Student: The target is thioredoxin: MALIHATQEDFEKIASTNEVVVVDFWATWCGPCRAFGPIFEQVSAKFEDVPFVKVDIDQSPDLASAAAIKAVPTVMVIKRGDVIYRQAGALLPADLEDLVNQAKAYDPSKDDENNKDDEGDSVSE
The starting binder is a nanobody: QLQLVESGGGLVQAGGSMRLSCAASRNIFFNAVGWHRQAPGKQRELVAKILISGTDYADSVKGRFTISRDNTKNTVYLQMNSLKVEDTAVYYCAASDQIAGRTYWGQGTQVTVSS

Modelled complex:
């Protein structure tokens, strides 16, 4: 299910009740965004357990800034509150489906063993 | 670049309260933000963490410490109540970005709990 516009509070509610969230950062002046929007919506119907959220960067410049958006469209994926994917460019339907399936299967606890600096130890370098 | 500046540390008597602030140079809404502490001769430990999905705490501080944020000020807080001498440490704010694989640290603020 897609949201047309989201505030920061909307993201907190969505992320606390859903393990994976998919985000399309877009703008009304962006031609490729118009082509990607229907793809985003179509793929969202295949994943009823995954919220698909749209953020208009002109209506929510604070969210665009927080996500370091430099081009539109940008797809971002959040798992358990962590940003695990952020890339500019529209995706083909199969590629977006693949991305969502990979995000659902991703086990951050295995990667955490490789990135212990973020959790347990540390002196800044 | 992201800069973090801690404030609010100092001397407090056991049983007292103190609030630490971590001011960020930009919006850190999508970053994992944590408070860590390091007592002399000890390893640095995570005390509290806030994500868009919720909060988490070390067992040693549950029920006494509360992490929160004010997104309009790009600031994360640590409210510390019922302070104990063993809470004495330098407290550091950290913000991580999993895509960049980087953790940004403040310079720390001393908290000293006297008996």
């Amino acid at each position: 299910m897609a949201l047309i516009h989201a505030t920061q509070e909307d993201f907190e509610k969505i992320a606390s009740t859903n393990e994976v969230v998919v985000v399309d950062f877009w703008a009304t002046w962006c031609g490729p965004c118009r082509a990607f929007g229907p793809i985003f919506e179509q793929v969202s119907a295949k994943f009823e357990d995954v919220p698909f959220v749209k953020v208009d960067i002109d209506q929510s410049p604070d969210l665009a800034s927080a996500a370091a958006i430099k081009a539109v469209p940008t797809v971002m994926v959040i798992k358990r509150g962590d940003v695990i994917y952020r890339q500019a460019g529209a995706l083909l339907p199969a590629d977006l489906e693949d991305l969502v399936n990979q995000a659902k299967a991703y086990d951050p606890s295995k990667d955490d063993e490789n990135n212990k600096d973020d959790e347990g130890d540390s002196v800044s370098e | 670049q992201l800069q973090l500046v801690e404030s609010g540390g100092g001397l407090v008597q056991a049983g007292g309260s103190m609030r630490l602030s971590c001011a960020a140079s930009r919006n850190i809404f999508f970053n994992a933000v944590g408070w860590h502490r390091q007592a002399p001769g000890k390893q640095r430990e995570l005390v509290a963490k806030i994500l868009i999905s919720g909060t988490d705490y070390a067992d040693s501080v549950k029920g006494r410490f509360t992490i929160s944020r004010d997104n309009t000020k790009n600031t994360v807080y640590l409210q510390m109540n019922s302070l104990k001498v063993e809470d004495t440490a330098v407290y550091y704010c950290a913000a991580s970005d999993q895509i960049a694989g980087r953790t940004y640290w403040g310079q720390g603020t001393q908290v000293t709990v006297s008996s």
How does it sit, numbering each chain sequentially rather than by an antibody scheme?

Tutor: Structures and outcomes here are all computed predictions, with nothing measured in a lab. In the binder's CDR1, F30 nestles among hydrophobic target side chains, F29 lies against target Q8, F11, E12 and L63, and N27 meets a helix. CDR2 sits by target A15 and the R80–G81 loop, while CDR3 follows the target's V83–R86 strand. Binder R69 and D97 form salt bridges with target E12 and R86, respectively.

Student: That is our working design, then. Its I52, in CDR2, touches target A15, I78 and G81. Is binding impaired by I52N?

Tutor: Yes, severely, in the prediction. The asparagine hydrogen-bonds with target G81 and D82, but the binder shifts, and its F29 leaves target Q8 and F11. Polar bonds apparently cannot replace the hydrophobic fit.

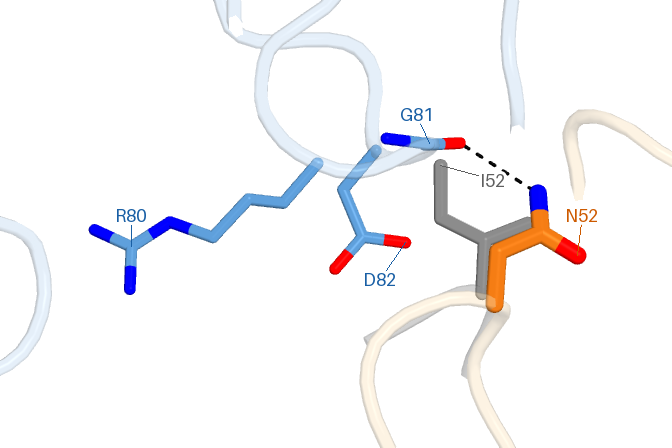
I52N near target R80, G81 and D82, with the old side chain gray, the new one orange and target residues blue. In every panel, a dashed line is a polar contact in that particular model; only those that persist from model to model count as bonds in the text.

Student: Next door, binder L51 rests on target G81. What happens to binding if we go with L51E?

Tutor: Predicted binding gets much weaker. The binder docks differently, with the glutamate just grazing target Q87. A charge probably suits the original spot poorly.

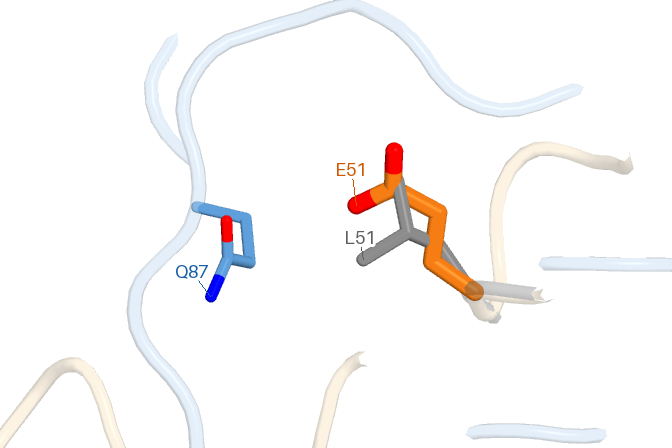
L51E with target Q87, the old binder overlaid on the new pose.

Student: Would I52R, at the contact with target A15, I78 and G81, strengthen the grip?

Tutor: No, the predicted grip weakens sharply, and no reliable placement emerges. Arginine is likely too long and polar for that patch.

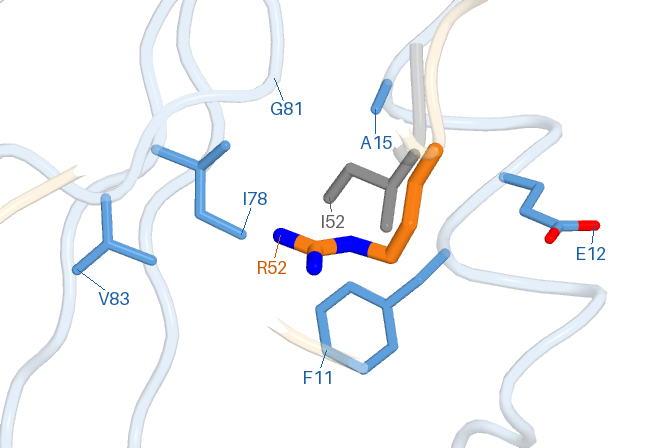
I52R overlaid on the earlier pose, near target A15, I78 and G81.

Student: Binder N27 touches target A66 and hydrogen-bonds to the backbone of target D62. Good or bad for binding: N27F?

Tutor: Very bad, as modelled, and the binder's position becomes uncertain. Phenylalanine cannot make that hydrogen bond, which may help position CDR1.

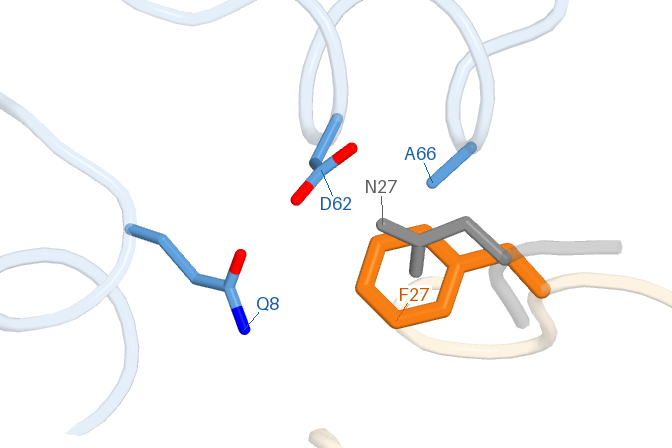
N27F with target Q8, D62 and A66.

Student: Is binding impaired by L51I, a subtler substitution against target G81?

Tutor: Yes, predicted binding is greatly impaired. Isoleucine still touches target G81, so the contacts don't explain the loss.

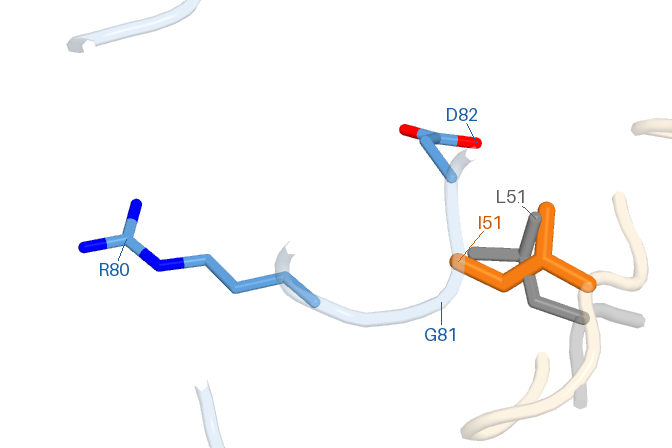
L51I beside target R80, G81 and D82.

Student: In CDR2, S53 touches target A15 and hydrogen-bonds to the backbone of target R80. What happens with S53D?

Tutor: Computed binding gets weaker. Aspartate lies against target A15, R80 and G81 but loses the hydrogen bond, perhaps because it cannot donate one as serine does.

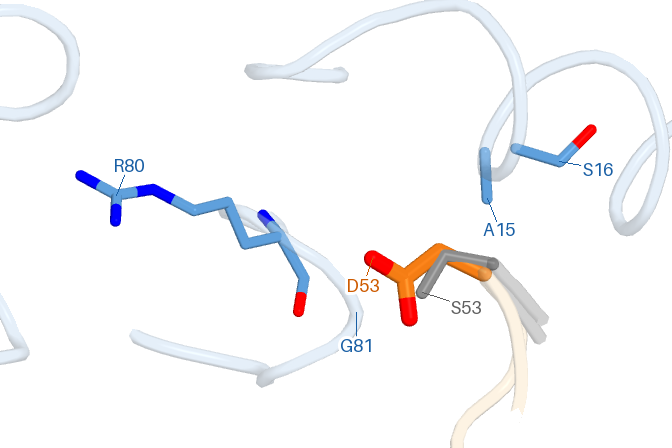
S53D with target A15, S16, R80 and G81.

Student: In CDR3, Q98 only brushes target D82, V83 and Y106. Would Q98V strengthen the grip?

Tutor: No, predicted binding stays roughly where it was. Valine settles against target D82, while binder D97 loses its salt bridge to target R86. The effects may cancel, and the working design keeps Q98.

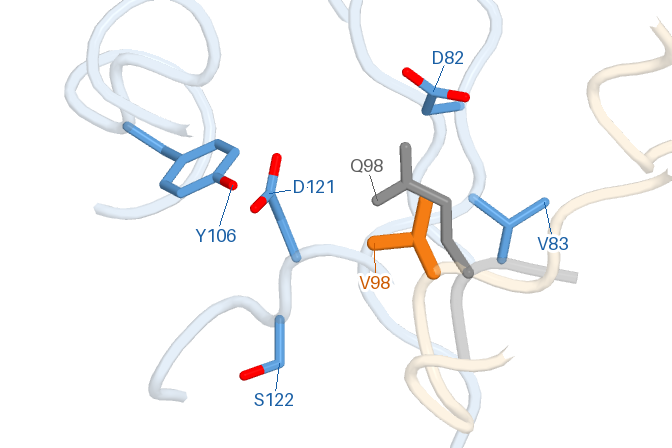
Q98V with target D82, V83 and Y106.

Student: Binder F30 contacts target F11, F25, L63, A66, A67, M76, I78 and V83. Good or bad: F30D?

Tutor: Very bad for predicted binding, with no dependable pose. Burying a charge in this oily pocket, while removing the ring that fills it, is probably costly.

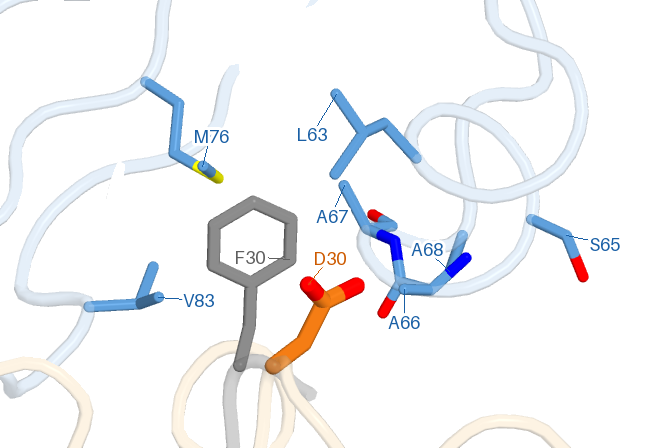
F30D overlaid on the earlier pose, among target L63, A66, A67 and M76.

Student: Is binding impaired by S53Q, where serine meets target A15 and R80?

Tutor: Yes, heavily, by prediction. This candidate cannot be placed with confidence; glutamine may be too long to fit beside the target loop.

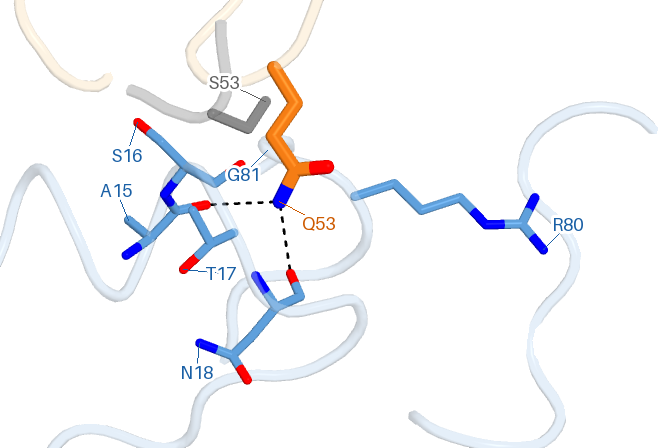
S53Q near target A15, S16, R80 and G81.

Student: What happens if we go with F30Y, in the pocket around target F11, F25 and M76?

Tutor: Modelled binding gets far weaker, and the docking is uncertain. Tyrosine adds only a hydroxyl, so the pocket may lack room or a polar partner for it.

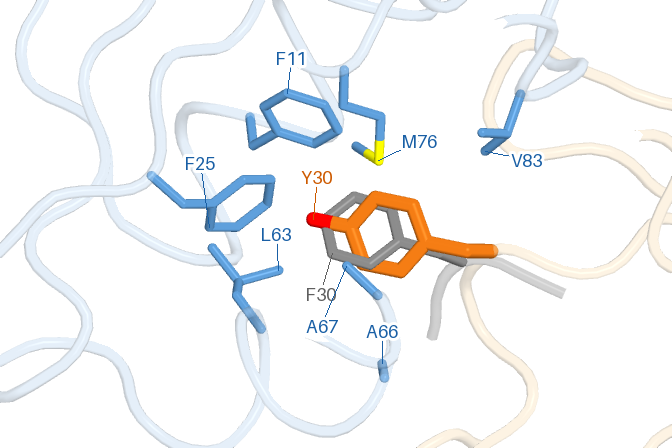
F30Y among target F11, F25, L63 and M76.

Student: Would I52W strengthen the hold on target A15, I78 and G81?

Tutor: No, the expected hold is much weaker, with no trustworthy pose. Tryptophan is hydrophobic but presumably too bulky here.

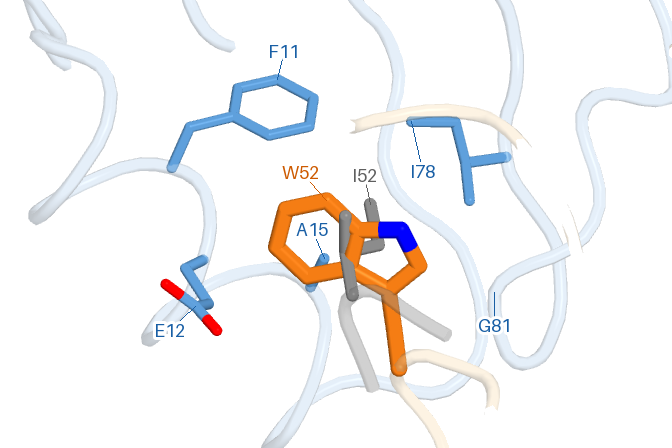
I52W with target F11, A15, I78 and G81.

Student: Good or bad: N27Y, replacing the asparagine that meets target D62 and A66?

Tutor: Very bad, the prediction says. Tyrosine touches target Q8, E12, D62, L63 and A66, hydrogen-bonding to that E12. But the bond to the target backbone goes, the pose shifts, and binder F29 and F30 each lose some original packing. The new contacts seem to come at the expense of CDR1's seating.

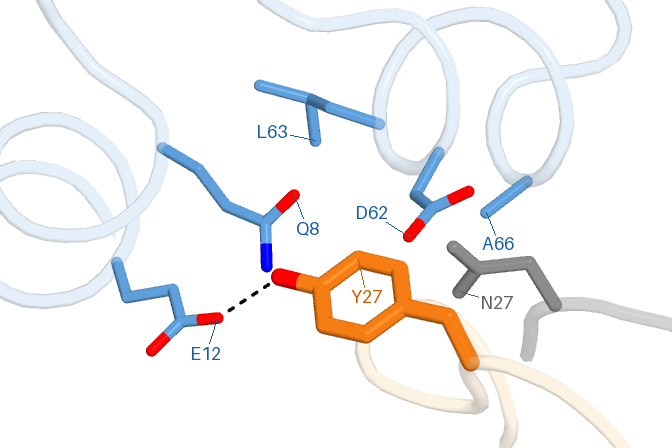
N27Y with target Q8, E12, D62, L63 and A66.

Student: Is binding impaired by F30I, in the pocket lined by target F11, L63 and M76?

Tutor: Yes, computed binding falls steeply, leaving no clear placement. A shorter, branched side chain probably cannot fill the space as the ring does.

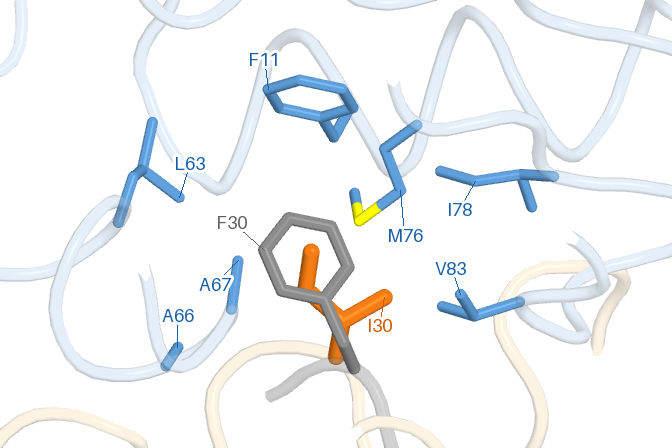
F30I overlaid on the earlier pose, among target F11, L63, M76 and I78.

Student: What happens with L51Y, where leucine meets target G81?

Tutor: Binding is predicted to get much weaker. There is no reliable pose to inspect, but the position may depend on leucine's particular shape.

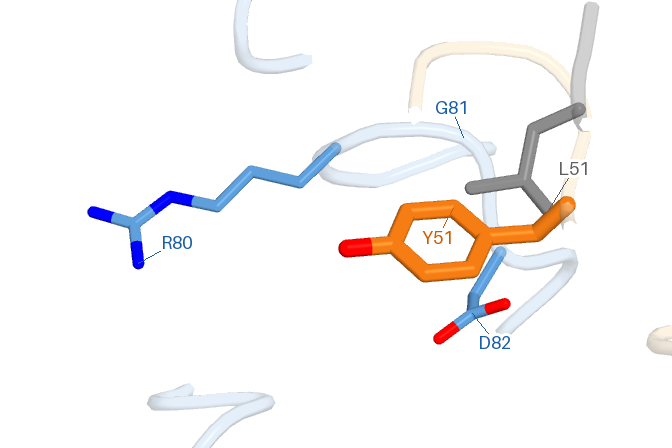
L51Y beside target R80, G81 and D82.

Student: Would I52L, an isomer swap against target A15, I78 and G81, strengthen the grip?

Tutor: No, it weakens the modelled grip. Leucine keeps target A15 but loses I78 and G81, suggesting that isoleucine's branching lets it span the patch.

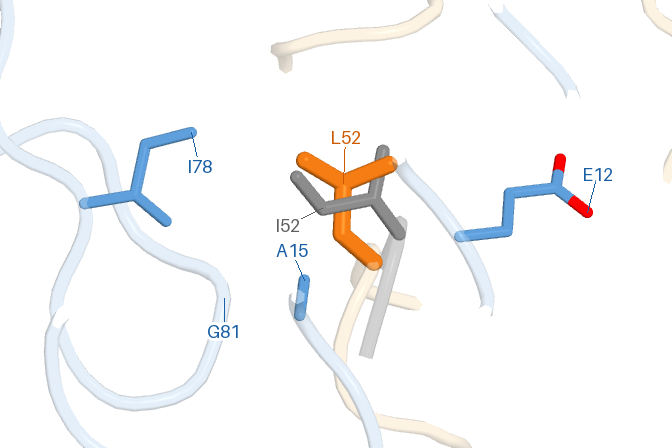
I52L with target E12, A15, I78 and G81.

Student: Good or bad: Q98L, replacing the glutamine that skims target D82, V83 and Y106?

Tutor: Good: predicted binding improves, and this candidate becomes the working design. Leucine reaches target A67 and R86, although binder D97 loses its salt bridge and binder F30 and I99 lose target V83. Leucine's longer reach may supply hydrophobic packing that valine cannot.

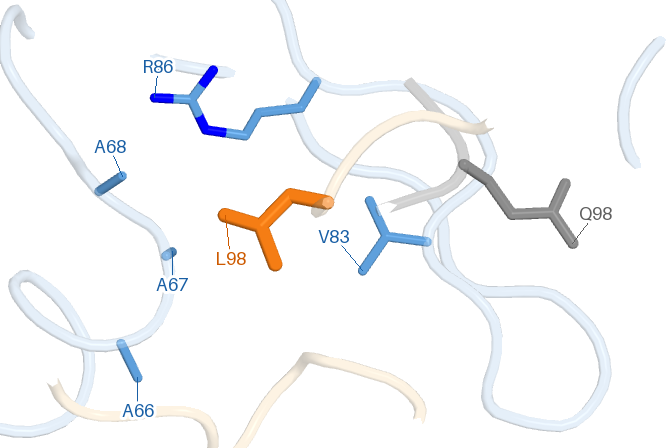
Q98L with target A67, V83 and R86, the old binder overlaid on the new pose.

Student: With L98 in the binder, is binding impaired by S53N, at the contact with target A15 and R80?

Tutor: Yes, impaired, as predicted against the new working design. Asparagine keeps those contacts, including the hydrogen bond, and adds target G81. However, the pose shifts and binder L98 leaves target A67 and R86. Serine's small size therefore seems to matter beyond its hydrogen bond.

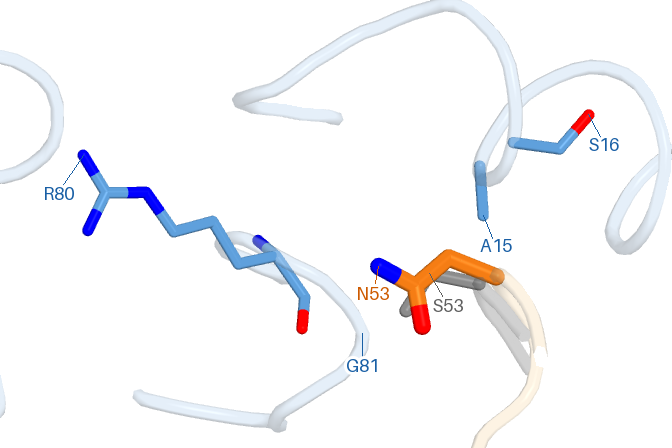
S53N with target A15, S16, R80 and G81.

Student: In CDR3, I99 now touches target Y85 and R86. What happens if we go with I99P?

Tutor: Predicted binding improves, and the working design takes this substitution too. Proline lies along target V83, I84 and Y85. Binder L98 trades target R86 for V83, and binder A100 gains a backbone-to-backbone hydrogen bond with that same valine. Proline may hold the loop in a shape that suits the strand.

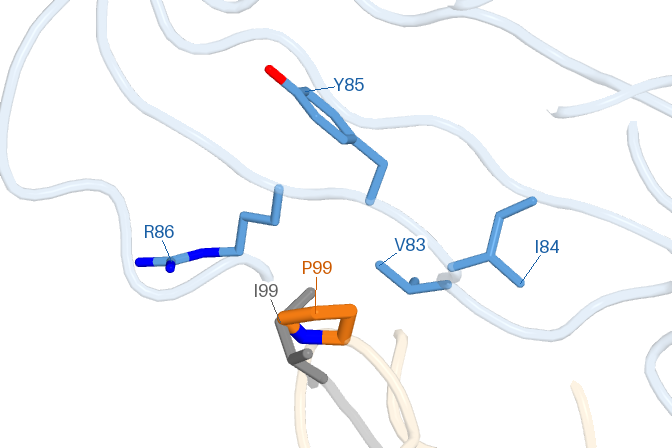
I99P along target V83, I84, Y85 and R86.

Student: Binder F30 still sits among target F11, F25, L63, A66, A67, M76 and I78. Would F30M strengthen the grip?

Tutor: No, the computed grip is far weaker, with no convincing pose. Flexible methionine probably cannot reproduce the flat ring's fit, so phenylalanine stays.

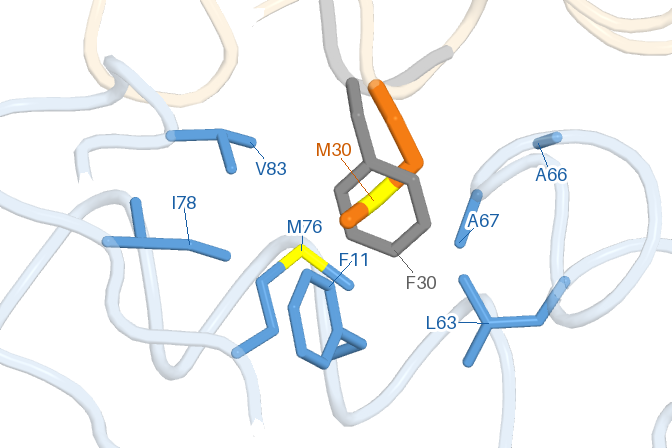
F30M among target F11, L63, M76 and I78.

Student: Which design is best overall?

Tutor: The one carrying Q98L and I99P: QLQLVESGGGLVQAGGSMRLSCAASRNIFFNAVGWHRQAPGKQRELVAKILISGTDYADSVKGRFTISRDNTKNTVYLQMNSLKVEDTAVYYCAASDLPAGRTYWGQGTQVTVSS
It is predicted to bind far better than the start, and its interface is modelled with confidence.

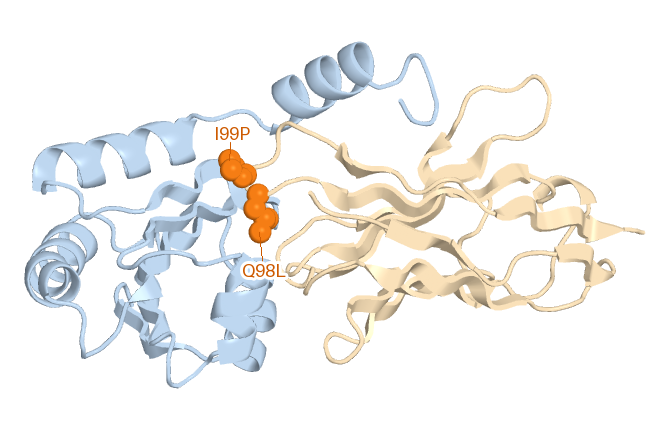
The final complex, with the target pale blue, the binder pale orange and the Q98L and I99P side chains as orange spheres.

Student: So what does this target want from a binder?

Tutor: The predictions favor closely fitted hydrophobic side chains. Binder F30 fills the pocket around target F11, F25, L63 and M76, with binder F29 packed nearby. Binder I52 spans target A15, I78 and G81, and leucine is preferred at binder position 51, though the reason is unclear. Beside these, the compact polar binder residues N27 and S53 fare better than every larger replacement tried.

In CDR3, the predictions favor leucine at 98, reaching target A67 and V83, and, alongside it, proline at 99 against the target strand. They disfavor charge at binder positions 30 and 51–53, aromatic rings at 27, 51 and 52, and even conservative substitutions at 30, 51 and 52. They also argue against gaining contacts at the price of shifting the binder off its existing ones.